Designing an antibody Fv against a DUF4258 protein

The binder covers a mostly helical surface near the N-terminus of a DUF4258 domain-containing protein from Thermoproteaceae, where charged side chains lie among aromatic and aliphatic ones. Every structure and outcome here comes from computer prediction, and none from a binding experiment.

Target: MCELTFHAEQRLRLRIYELKSSGVCIDDFEQEIIKAIEHACNGEYVNARNNQRILCMPINKCSNVMVIIIYTPIKYNGKKIKIITVIPTTKDKTIKRYCNYYKS

Starting binder: VH: QVQLQQPGAELVKPGASVKMSCKASGYTFTEYYITWVKQRPGQGLEWIGDIYPEDGDTNYNEKFKSKATLTVDTSSSTAYMQLRSLTSEDSAVYYCARIAIGFFRPGDHFAYWGQGTSVTVSS VL: DIVLTQSPVSLAVSLGQRATISCRASESLYLLFFDDLYWYQQKPGQAPKLLIYRASKLASGIPARFSGSGSRTDFTLTIHPVEADDVATYYCQQGIGLPWTFGGGTKLEIK

Predicted structure:
């Protein structure tokens, strides 16, 4: 699995804690989030901005949670793929902003 | 080696402002949060907030939102905290620390602390 | 805010004996494989020093006579054997939710 920044790791935990506190089901989030990160590490994406790629993957075990991953691709600077942020969210505006580029 | 250098003391008047520095060295400044912590004499520790130097993103304890402003200057690898409208309740030692909450890699959390800046508010 | 309650407020322990310090959280600190509970040592006039991270992991350079245990809401710092250099105040801290909060501290003395 490719590298995450400390910033991405800290924000991921905070965001999951916020979802749990708001009553969102977080069962099996660990497995689903690790899967999404592995897909991003393999270069998968649905959108791209400013030399960064964006992957969006729904969580299959719980209600409408989308995992949004923003990362830098390895081939642009010779570095391994680096995960810049991971956003698990239920917010439709956030999902549309990152995942439905051509619909906004 | 990782170092966070803070000025030792500030003597200030009530109602004034003070801006204190935290100069980082020995690591890539932009990759780690800088955290600020307050400790009144003989008392415990209070988290004020943090800042991510790469993009300037901040988190504040609501208790300190109207009191403290966190900034960075990435060209000098220096974080700043400004305290405003000083009262005797602001007399404390203020620490900066580098936070690294690593999930997938080894490392210490809060491993590196400055020695603190002692702020004394008196007339 | 997550409240961390430490007990005792102070304790006196003979050299070579065991010191046990408790930290209880107002809600579970477990998320994504570990508990976000940290232990610090602070001596007068010094910055806090990290002893234990993720409830039970020994920080780099910390002697093995320090150990952490517990999970969810109930955590323990154990010092065994206690040495003269261990005279300090000990704090627990949670990192699961903002604002980060600290326990009220436990002062260790040698009797």
């Amino acid at each position: 699995m490719c590298e995450l920044t400390f910033h991405a790791e800290q924000r991921l935990r905070l965001r999951i804690y916020e979802l749990k506190s708001s009553g969102v089901c977080i069962d099996d989030f660990e497995q689903e989030i690790i899967k999404a990160i592995e897909h991003a590490c393999n270069g998968e994406y649905v959108n791209a901005r400013n030399n960064q790629r964006i992957l969006c993957m729904p969580i299959n075990k719980c209600s409408n949670v989308m995992v949004i991953i923003i990362y830098t691709p390895i081939k642009y600077n010779g570095k391994k793929i680096k995960i810049i942020t991971v956003i698990p969210t239920t917010k439709d505006k956030t999902i549309k902003r990152y995942c439905n580029y051509y619909k906004s | 080696q990782v170092q966070l250098q803070q000025p030792g003391a500030e003597l200030v008047k009530p109602g004034a402002s003070v801006k204190m520095s935290c100069k980082a060295s020995g690591y890539t400044f932009t990759e780690y949060y800088i955290t600020w912590v307050k400790q009144r004499p003989g008392q415990g520790l209070e988290w004020i907030g943090d800042i991510y130097p790469e993009d300037g993103d901040t988190n504040y304890n609501e208790k300190f939102k109207s009191k403290a402003t966190l900034t960075v200057d990435t060209s000098s690898s220096t974080a700043y905290m400004q305290l405003r409208s000083l009262t005797s309740e602001d007399s404390a030692v203020y620490y900066c620390a580098r936070i690294a909450i690593g999930f997938f890699r080894p490392g210490d959390h809060f491993a590196y602390w400055g020695q603190g800046t002692s702020v004394t508010v008196s007339s | 805010d997550i409240v961390l309650t430490q007990s005792p407020v102070s304790l006196a322990v003979s050299l070579g004996q065991r010191a046990t310090i408790s930290c209880r959280a107002s809600e579970s600190l477990y998320l994504l494989f570990f508990d976000d509970l940290y232990w610090y040592q602070q001596k007068p006039g010094q910055a806090p020093k990290l002893l234990i991270y993720r409830a039970s992991k020994l920080a780099s350079g910390i002697p093995a006579r320090f150990s952490g245990s517990g999970s969810r809401t109930d955590f323990t710092l154990t010092i065994h054997p206690v040495e003269a250099d261990d005279v300090a105040t000990y704090y627990c801290q949670q990192g699961i939710g903002l604002p980060w909060t600290f326990g009220g501290g436990t002062k260790l003395e040698i009797k």

H: and L: mark the binder's heavy and light chains, each numbered sequentially rather than by an antibody scheme. Residues without a prefix, such as H7 and L14, are the target's. Each mutant is built on the best design so far, the incumbent, and compared with it.

Mutant 1. L:L31 in CDR-L1 lies against R13, I16 and Y17, with a backbone hydrogen bond to R13. L:L98 in CDR-L3 rests on L14. Are L:L31Y and L:L98H an upgrade for binding? Result: No, a large predicted downgrade. No reliable pose emerges. Either ring may fit poorly where leucine sat, but the pairing hides which.

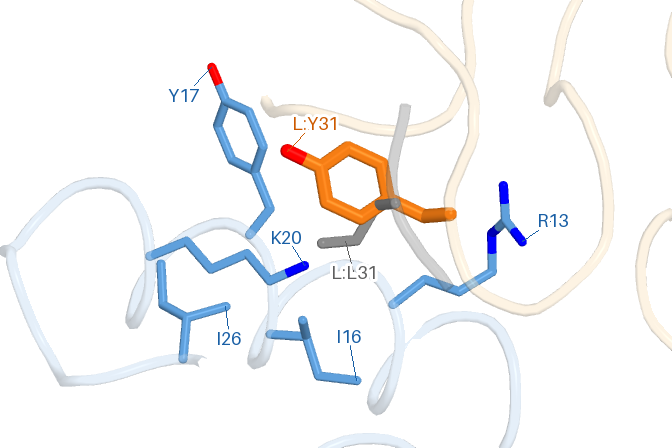
L:L31Y beside R13, I16 and Y17, with the old side chain gray, the new one orange and target residues blue. The close-ups each come from a single predicted structure, whose polar contacts are dashed; a bond that most other predictions lack is treated as absent in the text.

Mutant 2. H:F103 in CDR-H3 touches E9 and hydrogen-bonds to it through the backbone. Would you expect H:F103W to destabilise the complex? Result: No, predicted stability stays about the same. Tryptophan keeps the backbone bond and leans on L12 and R13, suggesting room for a larger ring. The salt bridges from H:E31 to K82 and H:D55 to R11 disappear.

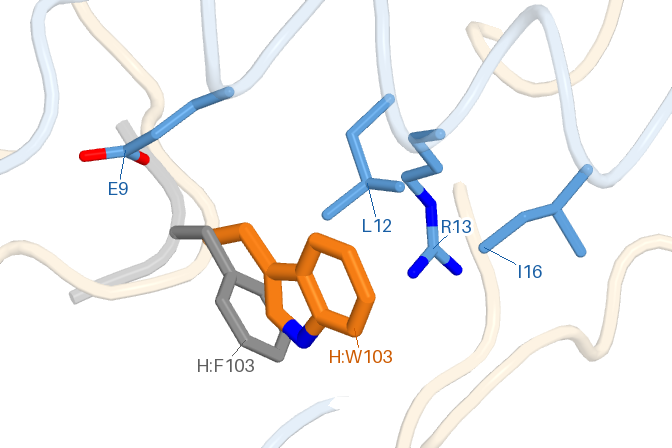
H:F103W with E9, L12, R13 and I16.

Mutant 3. H:E31 in CDR-H1 forms a salt bridge with K82, and L:F33 in CDR-L1 sits against E30 and I34. Do H:E31D and L:F33Y damage binding? Result: They don't; predicted binding is steady. The shorter acid loses K82 and only brushes F6, while tyrosine grazes I34. The K82 bridge seems dispensable.

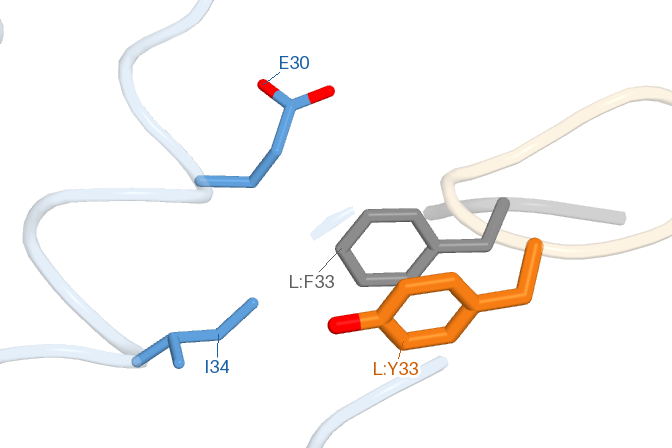
L:F33Y with E30 and I34.

Mutant 4. H:Y33 in CDR-H1 hydrogen-bonds to H7 and R11 and lies against H7 and Q10. L:L31 contacts R13, I16 and Y17. Is the mutant with H:Y33P and L:L31I an improvement? Result: No, it is predicted to be on par. Proline trades tyrosine's contacts for F6. Isoleucine loses the backbone bond but keeps leucine's neighbours, probably because the two are alike in size and greasiness.

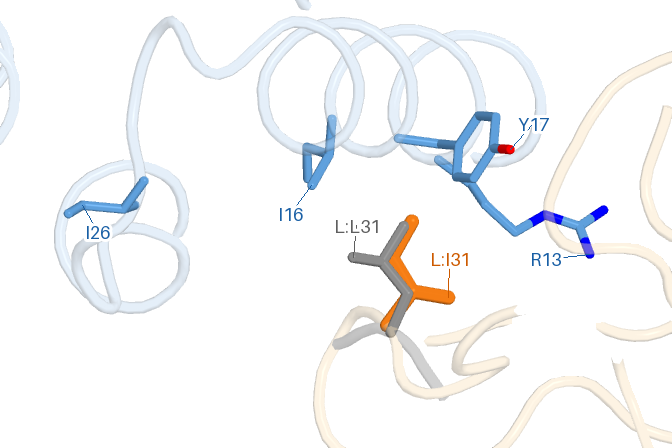
L:L31I with R13, I16, Y17 and I26.

Mutant 5. L:L31 nestles among R13, I16 and Y17. Does L:L31F alone give the target a stronger partner? Result: No, a much weaker one is predicted, with no trustworthy pose. Phenylalanine is hydrophobic too, so its bulk and flat shape are the likely trouble.

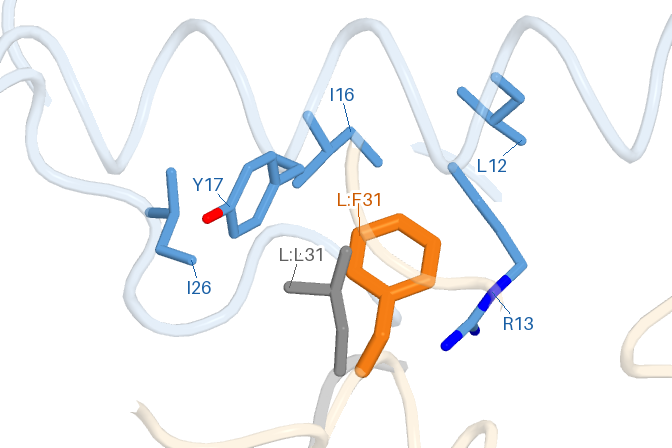
L:L31F overlaid on the incumbent's pose, with R13, I16 and Y17.

Mutant 6. H:Y33 meets H7, Q10 and R11, and L:L32 in CDR-L1 rests on I16 and E30. Are H:Y33F and L:L32V an upgrade? Result: No, a steep predicted downgrade, and the binder cannot be placed with confidence. Phenylalanine lacks the hydroxyl and valine has less reach. Either could matter, though mutant 4 tolerates losing that hydroxyl.

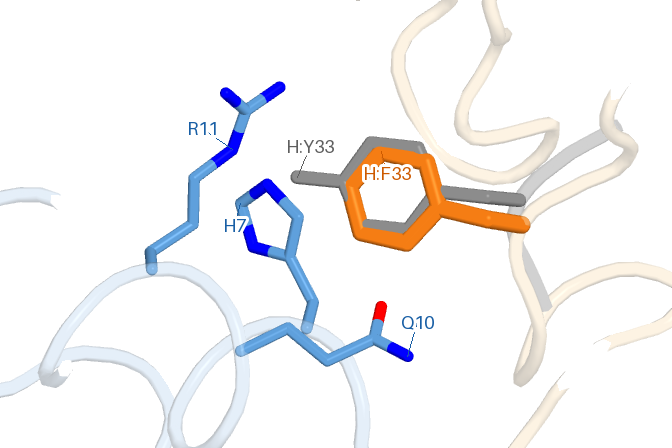
H:Y33F with H7, Q10 and R11.

Mutant 7. L:L31 touches R13, I16 and Y17, while L:D36 in CDR-L1 forms a salt bridge with R13. Would you expect L:L31W and L:D36H to destabilise the complex? Result: Yes, it is likely destabilised severely, and the modelled pose is unreliable. A ring at L:31 could suffice, as in mutant 5, so the cost of removing the acid is unknown.

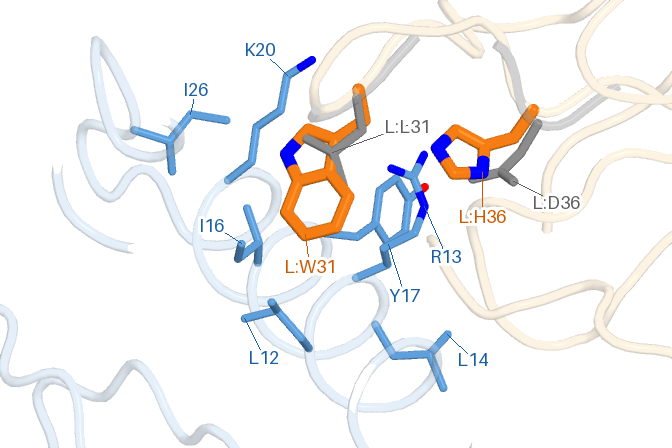
L:L31W and L:D36H overlaid on the incumbent's pose, with R13, L14, I16 and Y17.

Mutant 8. L:W100 in CDR-L3 only skims Q10 and L14. Does L:W100Y damage binding? Result: It doesn't; predicted binding improves, and this becomes the incumbent. Tyrosine settles against L14, suggesting that the smaller ring fits better. The gain comes even though H:Y33 and H:D55 lose their bonds to R11 and H:F103 loses its packing on E9.

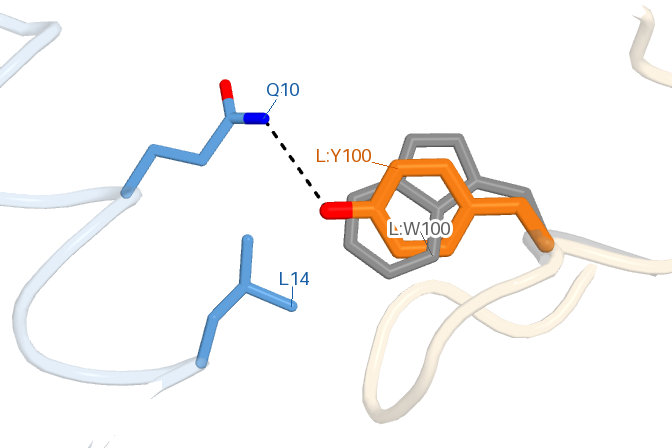
L:W100Y with Q10 and L14.

Mutant 9. H:N59 in CDR-H2 makes slight contact with Q10. Is H:N59D an improvement? Result: No, a predicted step backward. Aspartate gains a salt bridge with R11, so the contacts don't explain the decline. Another charge near H:D55 and H:D57 may be unfavourable.

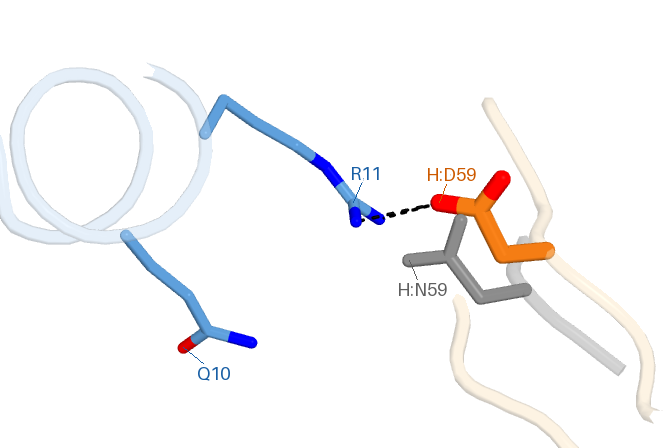
H:N59D with Q10 and R11.

Mutant 10. H:Y33 now lies against H7 and Q10, and H:H109 in CDR-H3 has no lasting target contact. Do H:Y33D and H:H109Q give the target a stronger partner? Result: Yes, a stronger one is predicted, and both are carried forward. Aspartate touches and hydrogen-bonds to H7, while glutamine stays off the target. A short acceptor plausibly suits histidine, but this pair cannot apportion the credit.

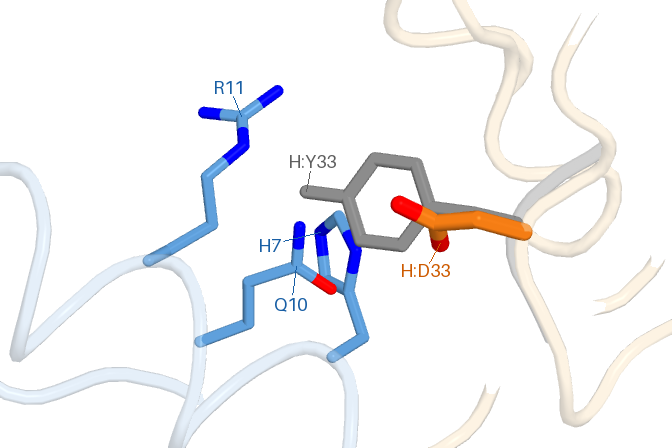
H:Y33D with H7, Q10 and R11.

Mutant 11. H:I101 in CDR-H3 grazes F6, and L:L31 contacts R13, I16 and Y17. Are H:I101L and L:L31P an upgrade? Result: Yes, a predicted upgrade, and both enter the incumbent. H:L101 still only grazes F6. Proline keeps R13 and I16 but gives up Y17 and the backbone bond. L:I2 and L:E27 now press on Y17, and L:Y30 hydrogen-bonds to E30. Proline may reshape the loop, though neither replacement is tested alone.

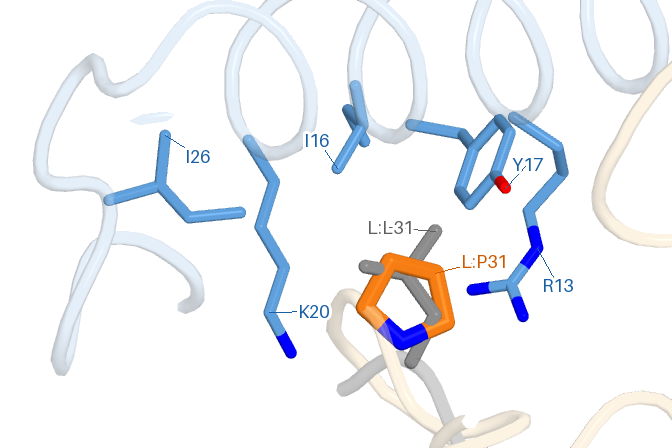
L:L31P with R13, I16, Y17 and K20.

Mutant 12. L:G97 in CDR-L3 lightly touches L14 and Y17. Would you expect L:G97V to destabilise the complex? Result: Yes, it is likely destabilised badly, with no dependable pose. A branched side chain may crowd the target, or the loop may need glycine's backbone freedom.

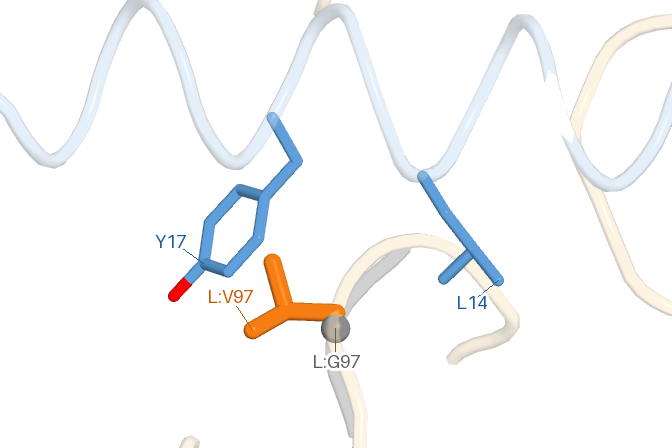
L:G97V overlaid on the incumbent's pose, with L14 and Y17.

Mutant 13. L:I96 in CDR-L3 rests on Y17. Does L:I96V damage binding? Result: It doesn't; predicted binding holds level. Valine still reaches Y17, so isoleucine's extra carbon seems unnecessary, although L:P31 loses touch with I16.

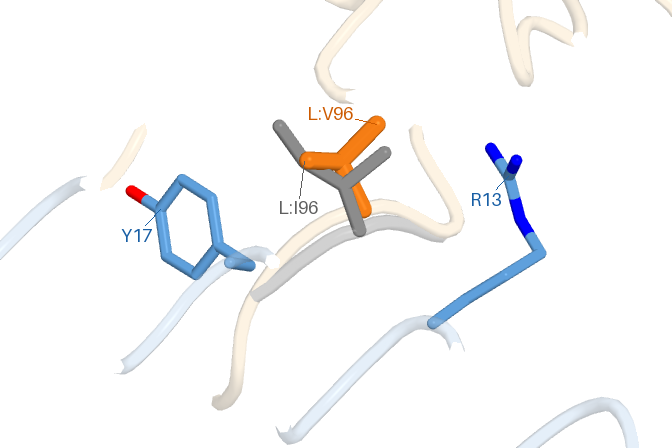
L:I96V with R13 and Y17.

Mutant 14. L:P31 sits against R13 and I16, and L:I96 against Y17. Is the mutant with L:P31L and L:I96V an improvement? Result: No, it is predicted to be on par. Valine keeps Y17 and leucine regains it, while L:I2 and L:E27 stop packing there. Since valine alone is neutral, proline appears to hold little advantage over leucine.

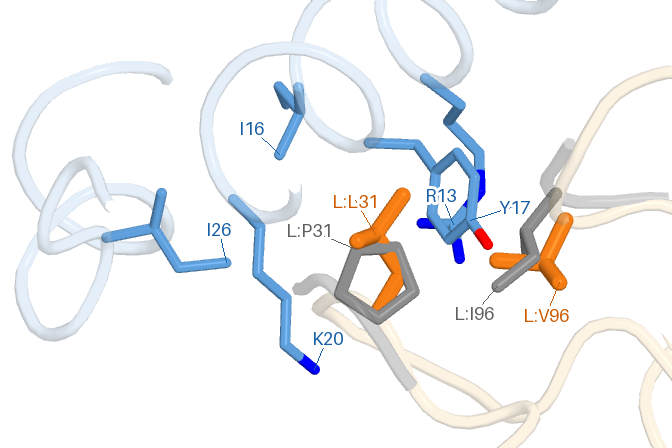
L:P31L and L:I96V with R13, I16 and Y17.

Mutant 15. L:P31 touches R13 and I16. Does L:P31R give the target a stronger partner? Result: No, a far weaker one is predicted, and no convincing pose is found. Arginine is long and brings positive charge near R13 and K20, so crowding and repulsion are both plausible.

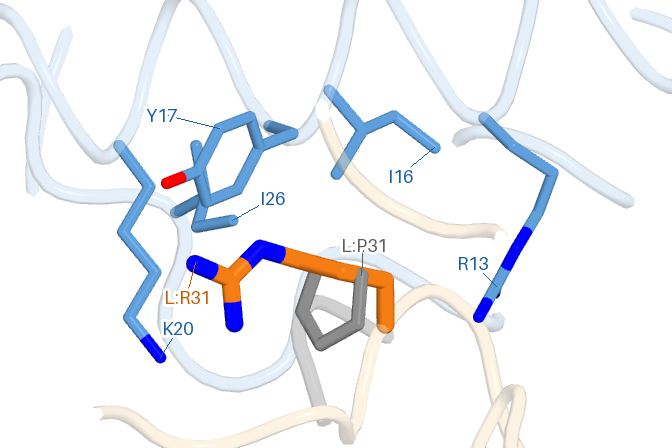
L:P31R overlaid on the incumbent's pose, with R13, I16 and K20.

Mutant 16. H:F110 in CDR-H3 makes no steady target contact, and L:P31 lies on R13 and I16. Are H:F110D and L:P31L an upgrade? Result: No, a predicted sideways move. Aspartate also stays clear of the target. Leucine recovers Y17 and the backbone bond to R13, perhaps offsetting the packing lost by L:I2, L:E27 and L:L32.

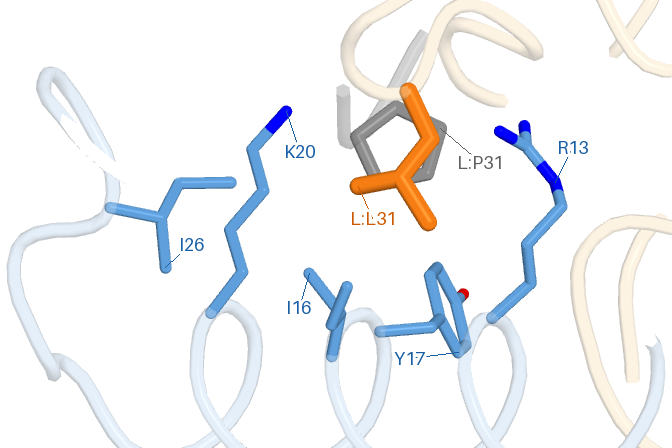
L:P31L with R13, I16, Y17 and I26.

Mutant 17. H:D33 hydrogen-bonds to H7. Would you expect H:D33Y to destabilise the complex? Result: Yes, it is likely destabilised greatly. Tyrosine touches F6, H7 and Q10 and hydrogen-bonds to Q10, but the bond to H7 goes. L:F34 also loses its backbone bond to R13, and L:Y100 comes off L14. The ring, accommodated in earlier designs, may now shift the whole interface. This single replacement supports aspartate's part in mutant 10.

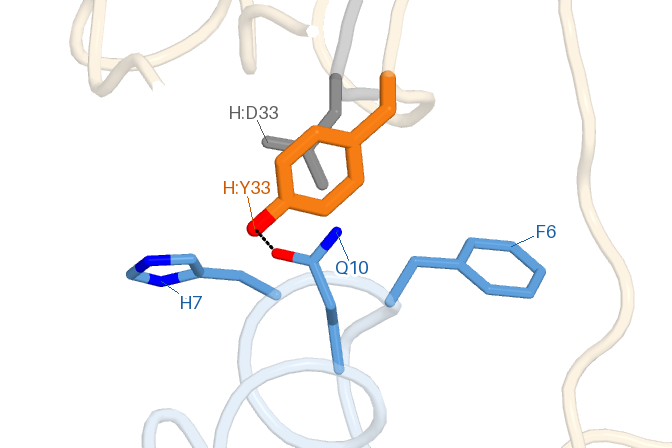
H:D33Y with F6, H7 and Q10.

The best design is mutant 11, carrying H:Y33D, H:I101L, H:H109Q, L:L31P and L:W100Y. It is predicted to bind far better than the start, with moderate confidence in the modelled interface.

Final binder: VH: QVQLQQPGAELVKPGASVKMSCKASGYTFTEYDITWVKQRPGQGLEWIGDIYPEDGDTNYNEKFKSKATLTVDTSSSTAYMQLRSLTSEDSAVYYCARIALGFFRPGDQFAYWGQGTSVTVSS VL: DIVLTQSPVSLAVSLGQRATISCRASESLYPLFFDDLYWYQQKPGQAPKLLIYRASKLASGIPARFSGSGSRTDFTLTIHPVEADDVATYYCQQGIGLPYTFGGGTKLEIK

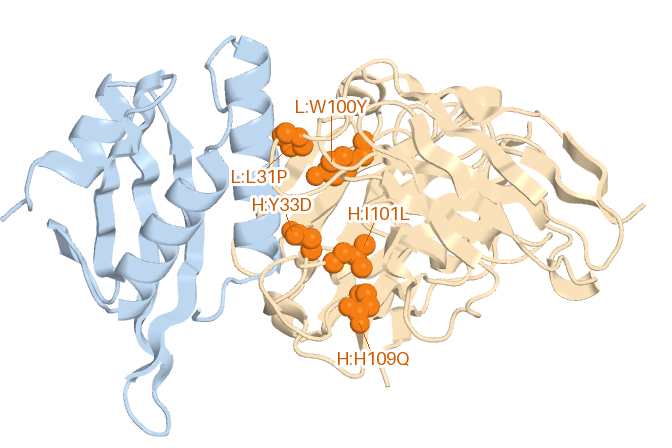
The final complex, with the target pale blue, the binder pale orange and side chains that differ from the start as orange spheres.

What does this target want? In the final model, the heavy chain holds the N-terminal stretch. H:Y32 and H:A100 cover F6, H:Y52 meets H7, and H:F104 lies against M1, L4, E9 and I37. H:R105 pairs with E3, and H:D57 with R11. The predictions favor aspartate at H:33 for H7, and accept either phenylalanine or tryptophan at H:103.

On the light chain, they favor a compact nonpolar residue at L:31, against R13 and I16: proline, leucine or probably isoleucine. They also favor tyrosine at L:100 for Q10 and L14, glycine at L:97, and isoleucine or valine at L:96 for Y17. L:L32, L:F33 and L:L98 supply further packing and L:D36 pairs with R13, though none is tested alone.

The predictions argue against aromatics or arginine at L:31, valine at L:97, an acid at H:59 and a return to tyrosine at H:33. Extra contacts, even salt bridges, do not reliably improve predicted binding; fit appears to matter more.